# Substitutions in a minibinder against an acyl-CoA thioesterase

The target is an acyl-CoA thioesterase from Pseudomonadota, possibly one domain of the full protein.

Target sequence: MNPHVFDQAIALTATADGEYTGATSPAYANMVGPFGGITAATVLNAVMLHPALLGEPLSLTVNFCAAMADGPFTVSAQPVRTNRSTQHWVMAVTQITASGDTETVVTASAVTAARRETWS

Starting binder, 72 residues: DDDDDDFVPAQLRVYVEEGEDGELEFRAELTPLDDDDDDDPFLRALGQEIRDLLNFLRHLTGRDPRVVVVVN

Folding the sequences together gives this model.
């Protein structure tokens, strides 16, 4: 995969701390099922871009709740607990339907952790 | 068009774990949440996308551990 295509596919624009807008990518369009891996990467990117981020990703759980439509979407990512060396995150992806309703298509959680400088 | 009949809800878990030899591993566990077992094209497509996610994790952590993928 061309790195520029991946970088563009996960691109997010912050609208507030922990609130982002993005859009589905034609390069990943028409895949069977959810946009699983690219959507998970986008949700993780929302965490990585958050100004309160502590550490680096340790775990990610993504629930693909409903079919995601091609087009724009909103990602939220919030640090819901910050400990000494870990941080716990909740995330969601929403889209506005043709009827104007907001639908949650993905929920997720993550743990980030401070990097240990020695592994002995 | 309103053709969304191929969706299968699922859970993906990805985490970093220390293996028995002290080396880090990326583990990815995919669990389809539909009790129908006829989704081979879905699982194949989703598995390909997991590779891109794992490459992103390598970039973010600066690590290149071995990878274990489990489909439940």
């Amino acid at each position: 995969m061309n790195p520029h295509v991946f970088d563009q596919a996960i691109a997010l624009t912050a609208t507030a701390d922990g609130e982002y807008t993005g859009a589905t990518s034609p390069a990943y369009a028409n895949m069977v099922g959810p946009f699983g891996g690219i959507t998970a990467a986008t949700v993780l990117n929302a965490v990585m871009l958050h100004p309160a981020l502590l550490g680096e990703p340790l775990s990610l759980t993504v629930n693909f709740c409903a079919a995601m439509a091609d087009g724009p979407f909103t990602v939220s990512a919030q640090p819901v607990r910050t400990n000494r060396s870990t941080q716990h995150w909740v995330m969601a992806v929403t889209q506005i339907t043709a009827s104007g309703d907001t639908e949650t298509v993905v929920t997720a959680s993550a743990v980030t952790a401070a990097r240990r400088e020695t592994w002995s | 068009d309103d053709d969304d009949d191929d969706f299968v809800p699922a859970q993906l878990r990805v985490y970093v774990e220390e293996g028995e030899d002290g080396e880090l591993e990326f583990r990815a566990e995919l669990t389809p949440l539909d009790d129908d077992d006829d989704d081979d094209p879905f699982l194949r497509a989703l598995g390909q996308e997991i590779r891109d996610l794992l490459n992103f994790l390598r970039h973010l952590t600066g690590r290149d551990p071995r990878v274990v993928v489990v489909v439940n």

The site on the target combines a strand running from E56 to F64, a helical surface that includes F6, D7, I10, G36, G37, A40, A41, L44, N45 and M48, and loops around P34 and A66. The starting binder pairs its first strand with the target's strand and lays its helix across the helical surface.

All structures and outcomes here come from structure prediction, not measurement, so real binding may differ. Each step makes substitutions in the binder and is compared with the baseline, the best design up to that point.

## Step 1: D1S/F42Y

Q: What happens when D1S removes a terminal charge and F42Y adds a hydroxyl to a ring in the helix?

A: The pair is predicted to be beneficial and becomes the baseline. Binder position 1 makes no lasting contact with either side chain. F42 lies against the target's G33 and P34, while tyrosine keeps only G33. A hydroxyl may suit a partly exposed position, but the contacts do not explain the gain.

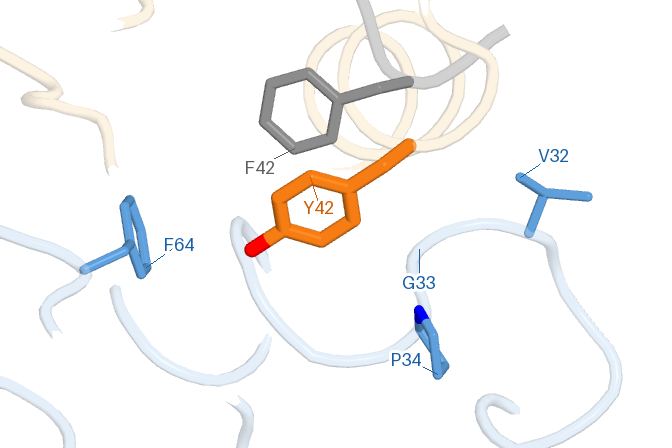
F42Y, with the old side chain in gray, the new one in orange and target residues V32, G33, P34 and F64 in blue. The close-ups each come from a single predicted structure, whose polar contacts are dashed; the text counts only contacts that most of the models share.

## Step 2: L12I/Y42N/L46I

Q: How does the binder fare with L12I in its first strand and Y42N/L46I in its helix?

A: The prediction is deleterious, so the baseline stays. I12 keeps the backbone hydrogen bond to target V62 and adds packing on G36. However, N42 only grazes the target's N30–V32 loop, I46 loosens its contact with G36, and binder E49 loses a hydrogen bond to the backbone of target I38. Weaker helix contacts may outweigh what the strand gains.

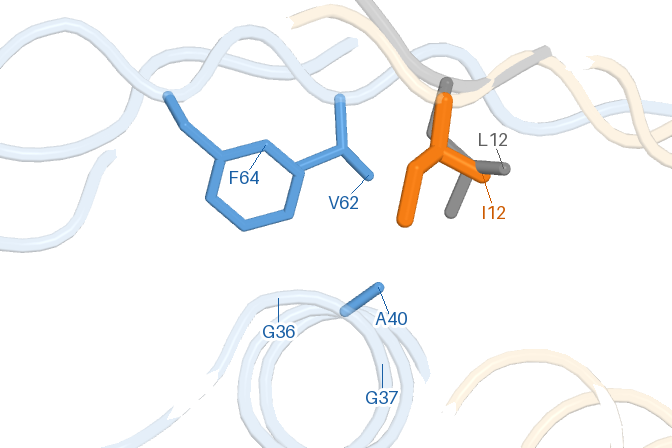
L12I near target residues G36, V62 and F64.

## Step 3: E18P/L54F/H59R

Q: What follows from E18P in the first strand together with L54F/H59R in the helix?

A: This set is predicted to be beneficial and is carried forward. Where H59 had no stable partner, the longer, positively charged R59 forms a salt bridge with target D7. P18 and F54 make no steady target contact, and binder L24 leaves target W119. The salt bridge is the likeliest contributor, though it is not tested alone.

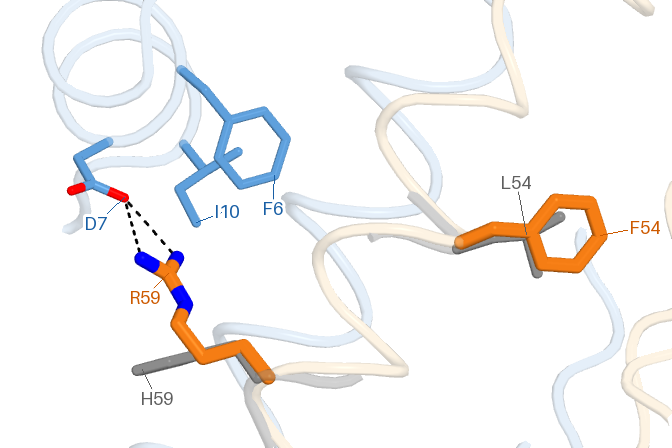
H59R and L54F, with target residues F6, D7 and I10.

## Step 4: Y15V/Y42I/D52P/T61I

Q: What if Y15V in the strand joins Y42I/D52P/T61I in the helix?

A: Together they are predicted to be beneficial, giving a new baseline. P52 stays against target F6 but gives up aspartate's hydrogen bond to Y28. I61 still meets target E56, without the backbone hydrogen bond to R115. V15 only brushes the target strand, I42 leaves the target loop, and binder R63 loses its salt bridge to E56.

Binder I50 does gain packing on target G37, but the many losses leave the result hard to explain. Perhaps valine's preference for strands, or a less polar helix face, helps.

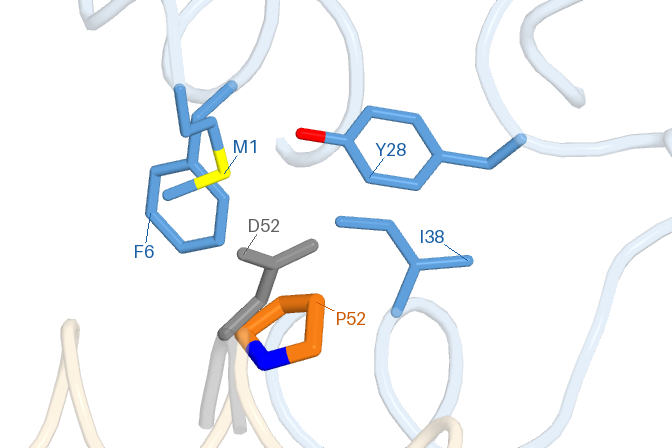
D52P beside target residues F6, Y28 and I38.

## Step 5: D3N/I42Y

Q: What is the effect of D3N in the acidic tail with I42Y in the helix?

A: The predicted effect is neutral, and neither is kept. Y42 rests on target V32, where isoleucine had no steady contact, while position 3 stays free of the target. Restoring a ring at this loop is apparently not enough.

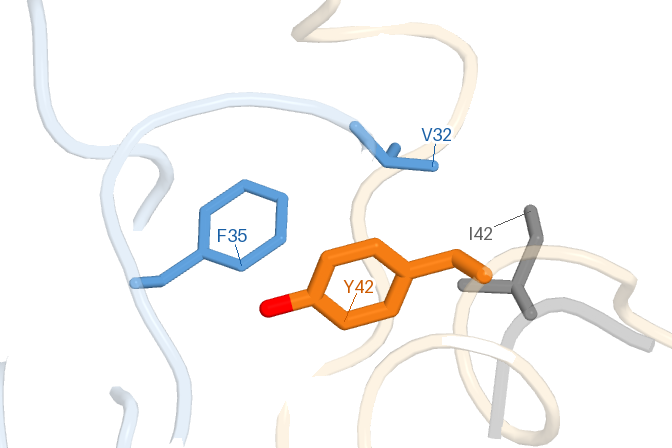
I42Y near target residues V32 and F35.

## Step 6: P9D/I50R/R63L

Q: How does the design respond to I50R in the helix and P9D/R63L in its loops?

A: The set is predicted to be strongly deleterious and is dropped. The model cannot place this binder with confidence, so its new contacts are unknown. In the baseline, P9 grazes target F64, I50 sits on G37, and R63 lies near the like-charged R115. A long, charged arginine may fit poorly against glycine, though losing proline's rigidity could also matter.

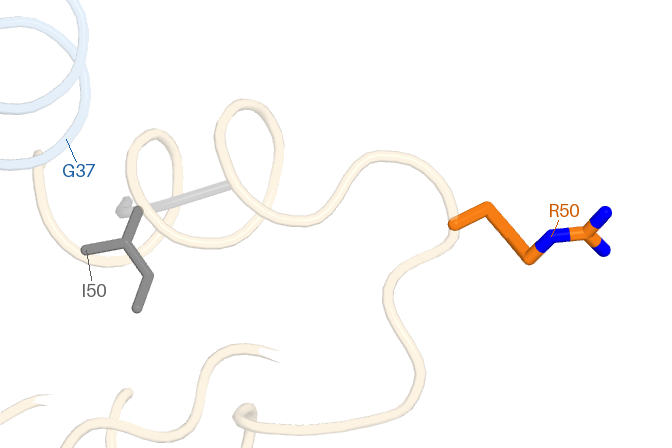
I50R near target G37, with the variant laid onto the baseline's pose.

## Step 7: D3N/I42Y/I50L

Q: What happens when D3N/I42Y is accompanied by I50L in the helix?

A: This combination is predicted to be beneficial, and all three enter the baseline. N3 now lies against target P34, Y42 against G33, and binder L46 gains F64. Only I50L separates this variant from step 5, so leucine makes the difference in this setting. Yet it touches target G37 less than isoleucine does. Its benefit may be indirect, since leucine suits helices better and could help neighboring side chains settle.

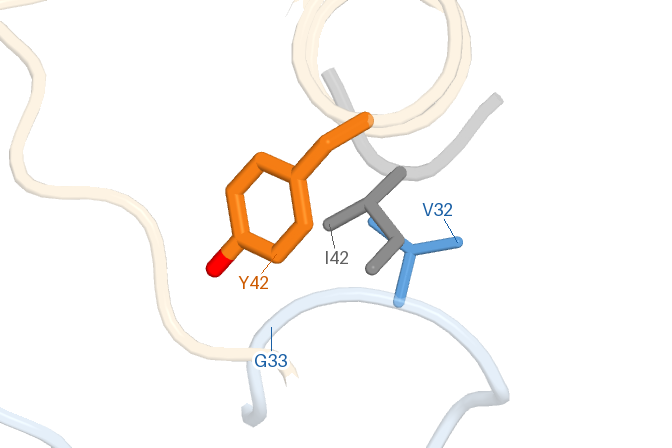
I42Y next to target residues V32 and G33.

## Step 8: E17Q/V69I/V70I

Q: What comes of E17Q in the first strand and V69I/V70I in the third?

A: These conservative substitutions are predicted to be neutral and are left behind. None of the positions engages the target before or after, which fits the unchanged outcome.

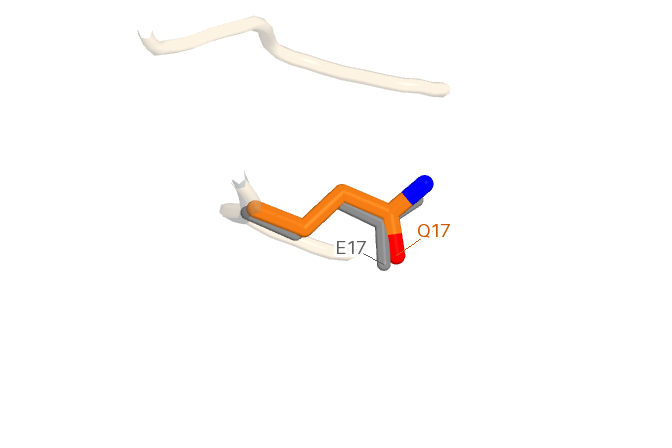
E17Q, with no target residue close enough to draw.

## Step 9: D4P/V69I

Q: How does D4P in the tail fare alongside V69I in the third strand?

A: The prediction is neutral, and the baseline stands. Proline gives up the faint contact between D4 and target A67, and I69 remains away from the interface. That faint contact seems dispensable.

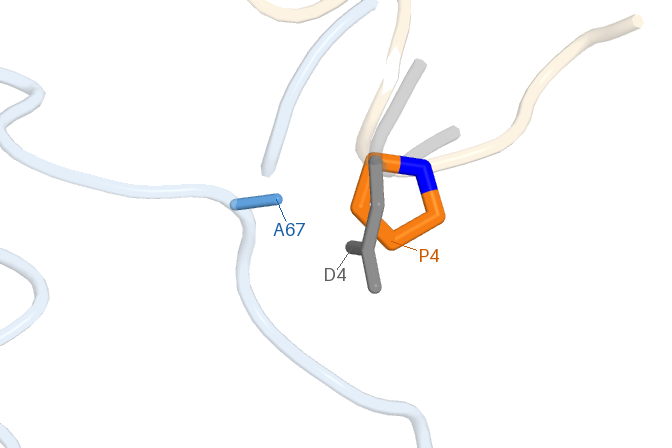
D4P near target A67.

## Step 10: N3I/Y42W/L50H/R59Y

Q: What does N3I in the tail do when combined with Y42W/L50H/R59Y in the helix?

A: A strongly deleterious effect is predicted, and the set is discarded. Y59 loses both arginine's salt bridge to target D7 and its packing on F6. I3 leaves target P34, W42 keeps G33, and H50 only skims G37, as leucine does. The lost charge pair and a more polar residue at position 50 are both plausible causes.

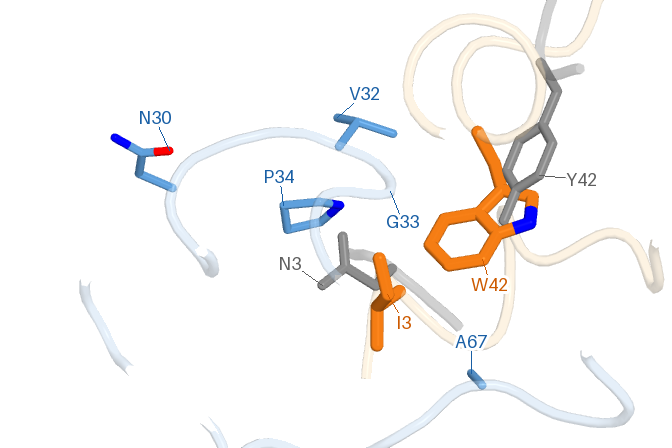
Y42W and N3I, with target residues V32, G33, P34 and A67.

## Step 11: D37P/D38N

Q: What happens when D37P/D38N removes two charges from the loop before the helix?

A: The pair is predicted to be neutral and is not adopted. Neither position holds a target contact in either form. Elsewhere, binder V16 and L24 gain packing on target W119, and R63 hydrogen-bonds to its backbone. These additions at the edge of the site bring no evident advantage.

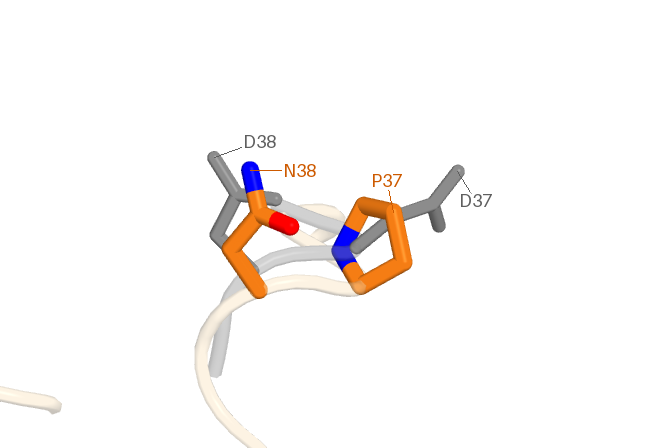
D37P and D38N, with no target residue within drawing range.

## Step 12: D5P/E17Q

Q: What results from replacing acidic residues in the tail and first strand with D5P/E17Q?

A: Their predicted effect is neutral, leaving the baseline unchanged. Both positions lack stable target contacts before and after, so their charges probably contribute little.

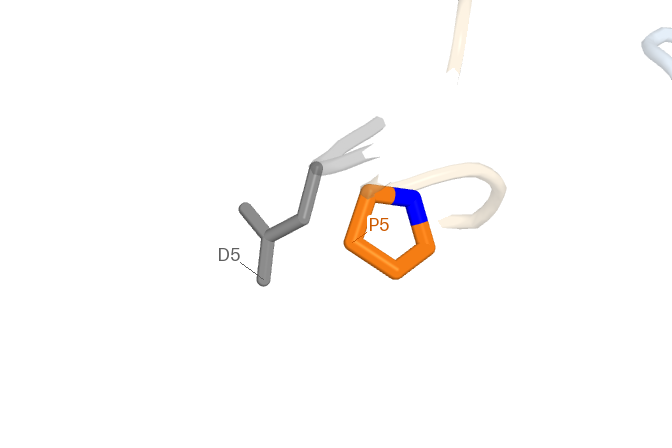
D5P, with no target residue near enough to show.

## Step 13: D4A/L50E/L53I/F56Y

Q: How does the binder take D4A in the tail with L50E/L53I/F56Y along the helix?

A: This variant is predicted to be strongly deleterious and is set aside. Y56 retains phenylalanine's contacts, adds target M48 and hydrogen-bonds to N45. I53 adds target L44, and A4 still grazes A67. But E50 loses touch with target G37, binder L46 leaves F64, and binder L60 leaves L44. A charge at position 50 or a reshaped helix face may disturb the fit more than the new contacts help.

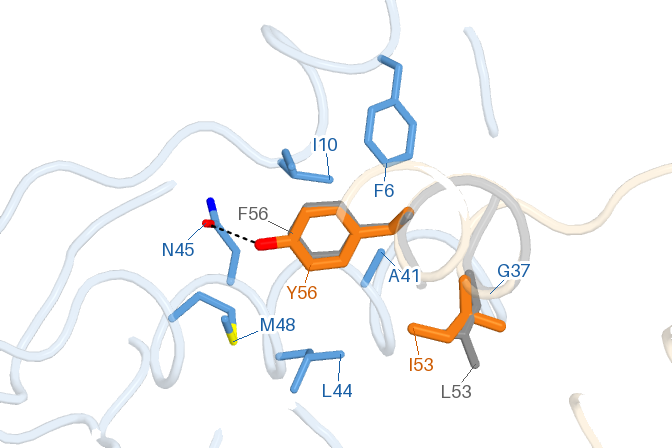
F56Y and L53I, with target residues F6, I10, A41, L44, N45 and M48.

## Step 14: A10L/L50A

Q: What if A10L enlarges a strand residue while L50A shrinks a helix residue?

A: The exchange is predicted to be deleterious and is not retained. L10 keeps the backbone hydrogen bond to target F64 and adds packing on it, while A50 still brushes G37. Binder E49 gains a backbone hydrogen bond to G37, but binder L46 loses F64 and V16 loses its packing on target L58. L10 may displace L46, or alanine may leave the helix poorly supported.

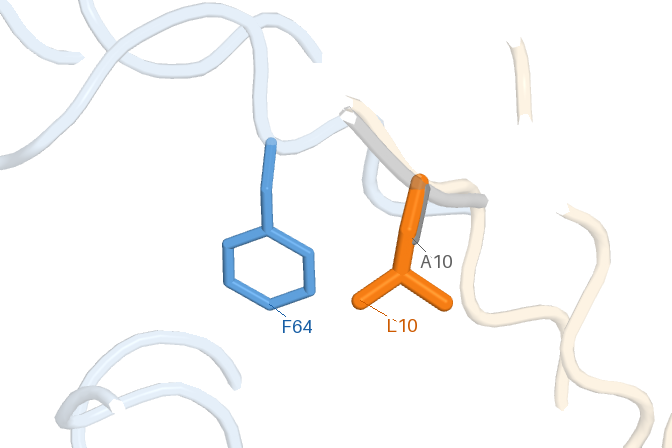
A10L beside target F64.

## Step 15: R13F/V15S/L50R

Q: What is the outcome of R13F/V15S in the strand with L50R in the helix?

A: The model predicts a strongly deleterious result, so the baseline holds. F13 rests on target S59, whereas arginine grazed L60 and T61. S15 and R50 keep only light contacts, and binder L60 loses target P57. These small shifts hardly explain so large a drop. Arginine at position 50 also appears in step 6, which makes it a suspect, although serine could weaken the strand too.

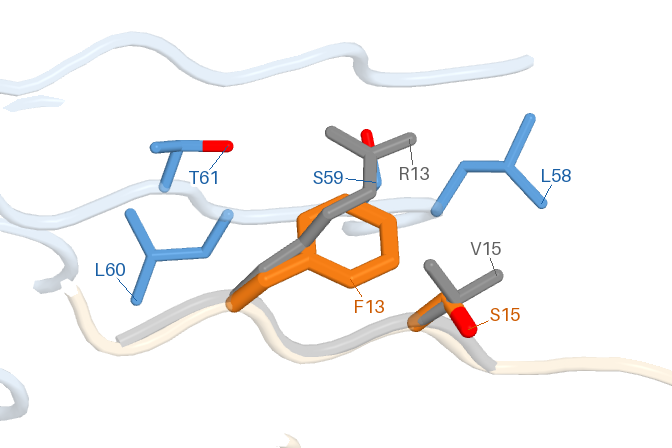
R13F and V15S along target residues L58, S59, L60 and T61.

## Step 16: L12S/L24I/A45R

Q: How does the design fare with L12S/L24I in its strands and A45R in its helix?

A: The trio is predicted to be strongly deleterious and is not kept. S12 preserves the backbone hydrogen bond to target V62, and I24 makes no steady contact. R45 stays on target V32 and adds a hydrogen bond to the backbone of N30. The contacts offer no clear cause, but a small polar serine may leave a gap in the hydrophobic packing near V62.

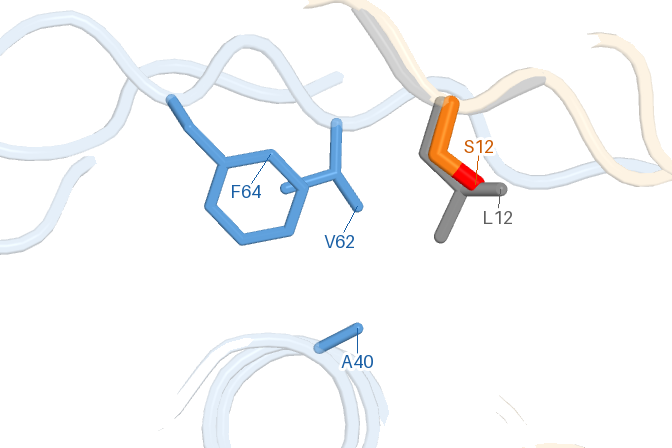
L12S with target residues A40, V62 and F64.

## Step 17: A10L/F56L/L57V

Q: What happens when A10L in the strand is paired with F56L/L57V in the helix?

A: The predicted outcome is deleterious, and the baseline remains. L56 no longer reaches target F6, while V57 loses P57 and only grazes L44, suggesting that smaller side chains underfill this surface. L10 again packs on target F64. As in step 14, binder L46 loses F64 and V16 loses packing on L58, which hints that A10L causes those shifts.

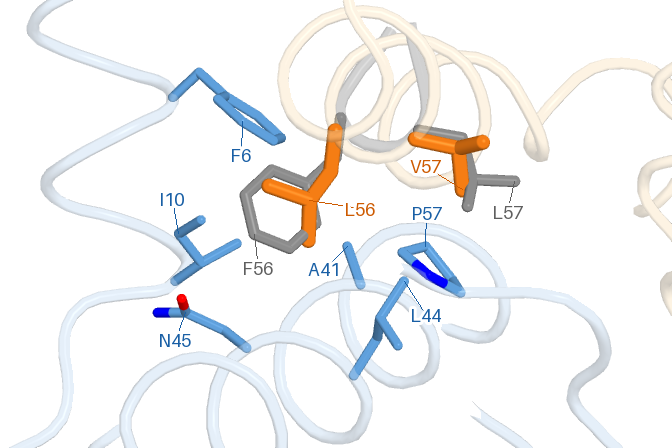
F56L and L57V, with target residues F6, I10, A41, L44, N45 and P57.

## The resulting design

The best design is the one from step 7, carrying D1S/D3N/Y15V/E18P/F42Y/I50L/D52P/L54F/H59R/T61I. It is predicted to be far better than the start, with a confidently modelled interface.

Final sequence: SDNDDDFVPAQLRVVVEPGEDGELEFRAELTPLDDDDDDDPYLRALGQELRPLFNFLRRLIGRDPRVVVVVN

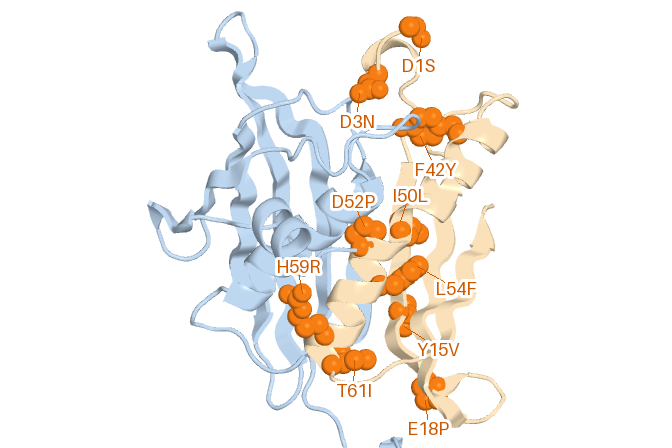
The final complex, with the target in pale blue, the binder in pale orange and side chains that differ from the start as orange spheres.

## What this target wants

The predictions favor a binder strand whose A10, L12, V14 and V16 pair through backbone hydrogen bonds with target F64, V62, L60 and L58. Binder F7 covers the target's F64–A67 stretch, and Q11 hydrogen-bonds to N63. The favored designs keep position 10 small and leucine at 12.

On the helix, they favor hydrophobic side chains: L46 against target G36 and F64, L53 over A40 and A41, an aromatic F56 spanning F6, I10, A41, L44 and N45, and L57 and L60 around L44 and P57. At the rim, R59 offers a positive charge to target D7, and P52 lies on F6 and Y28. Position 42 appears more tolerant, while position 50 does best with leucine despite little direct contact.

The predictions argue against charged, polar or very small residues at binder position 50, serine at 12, smaller side chains at 56 and 57, and losing R59. These cautions come from combined substitutions, so individual blame is uncertain. Steps that change only residues away from the core interface are predicted to be neutral, and an added hydrogen bond does not by itself make a better design.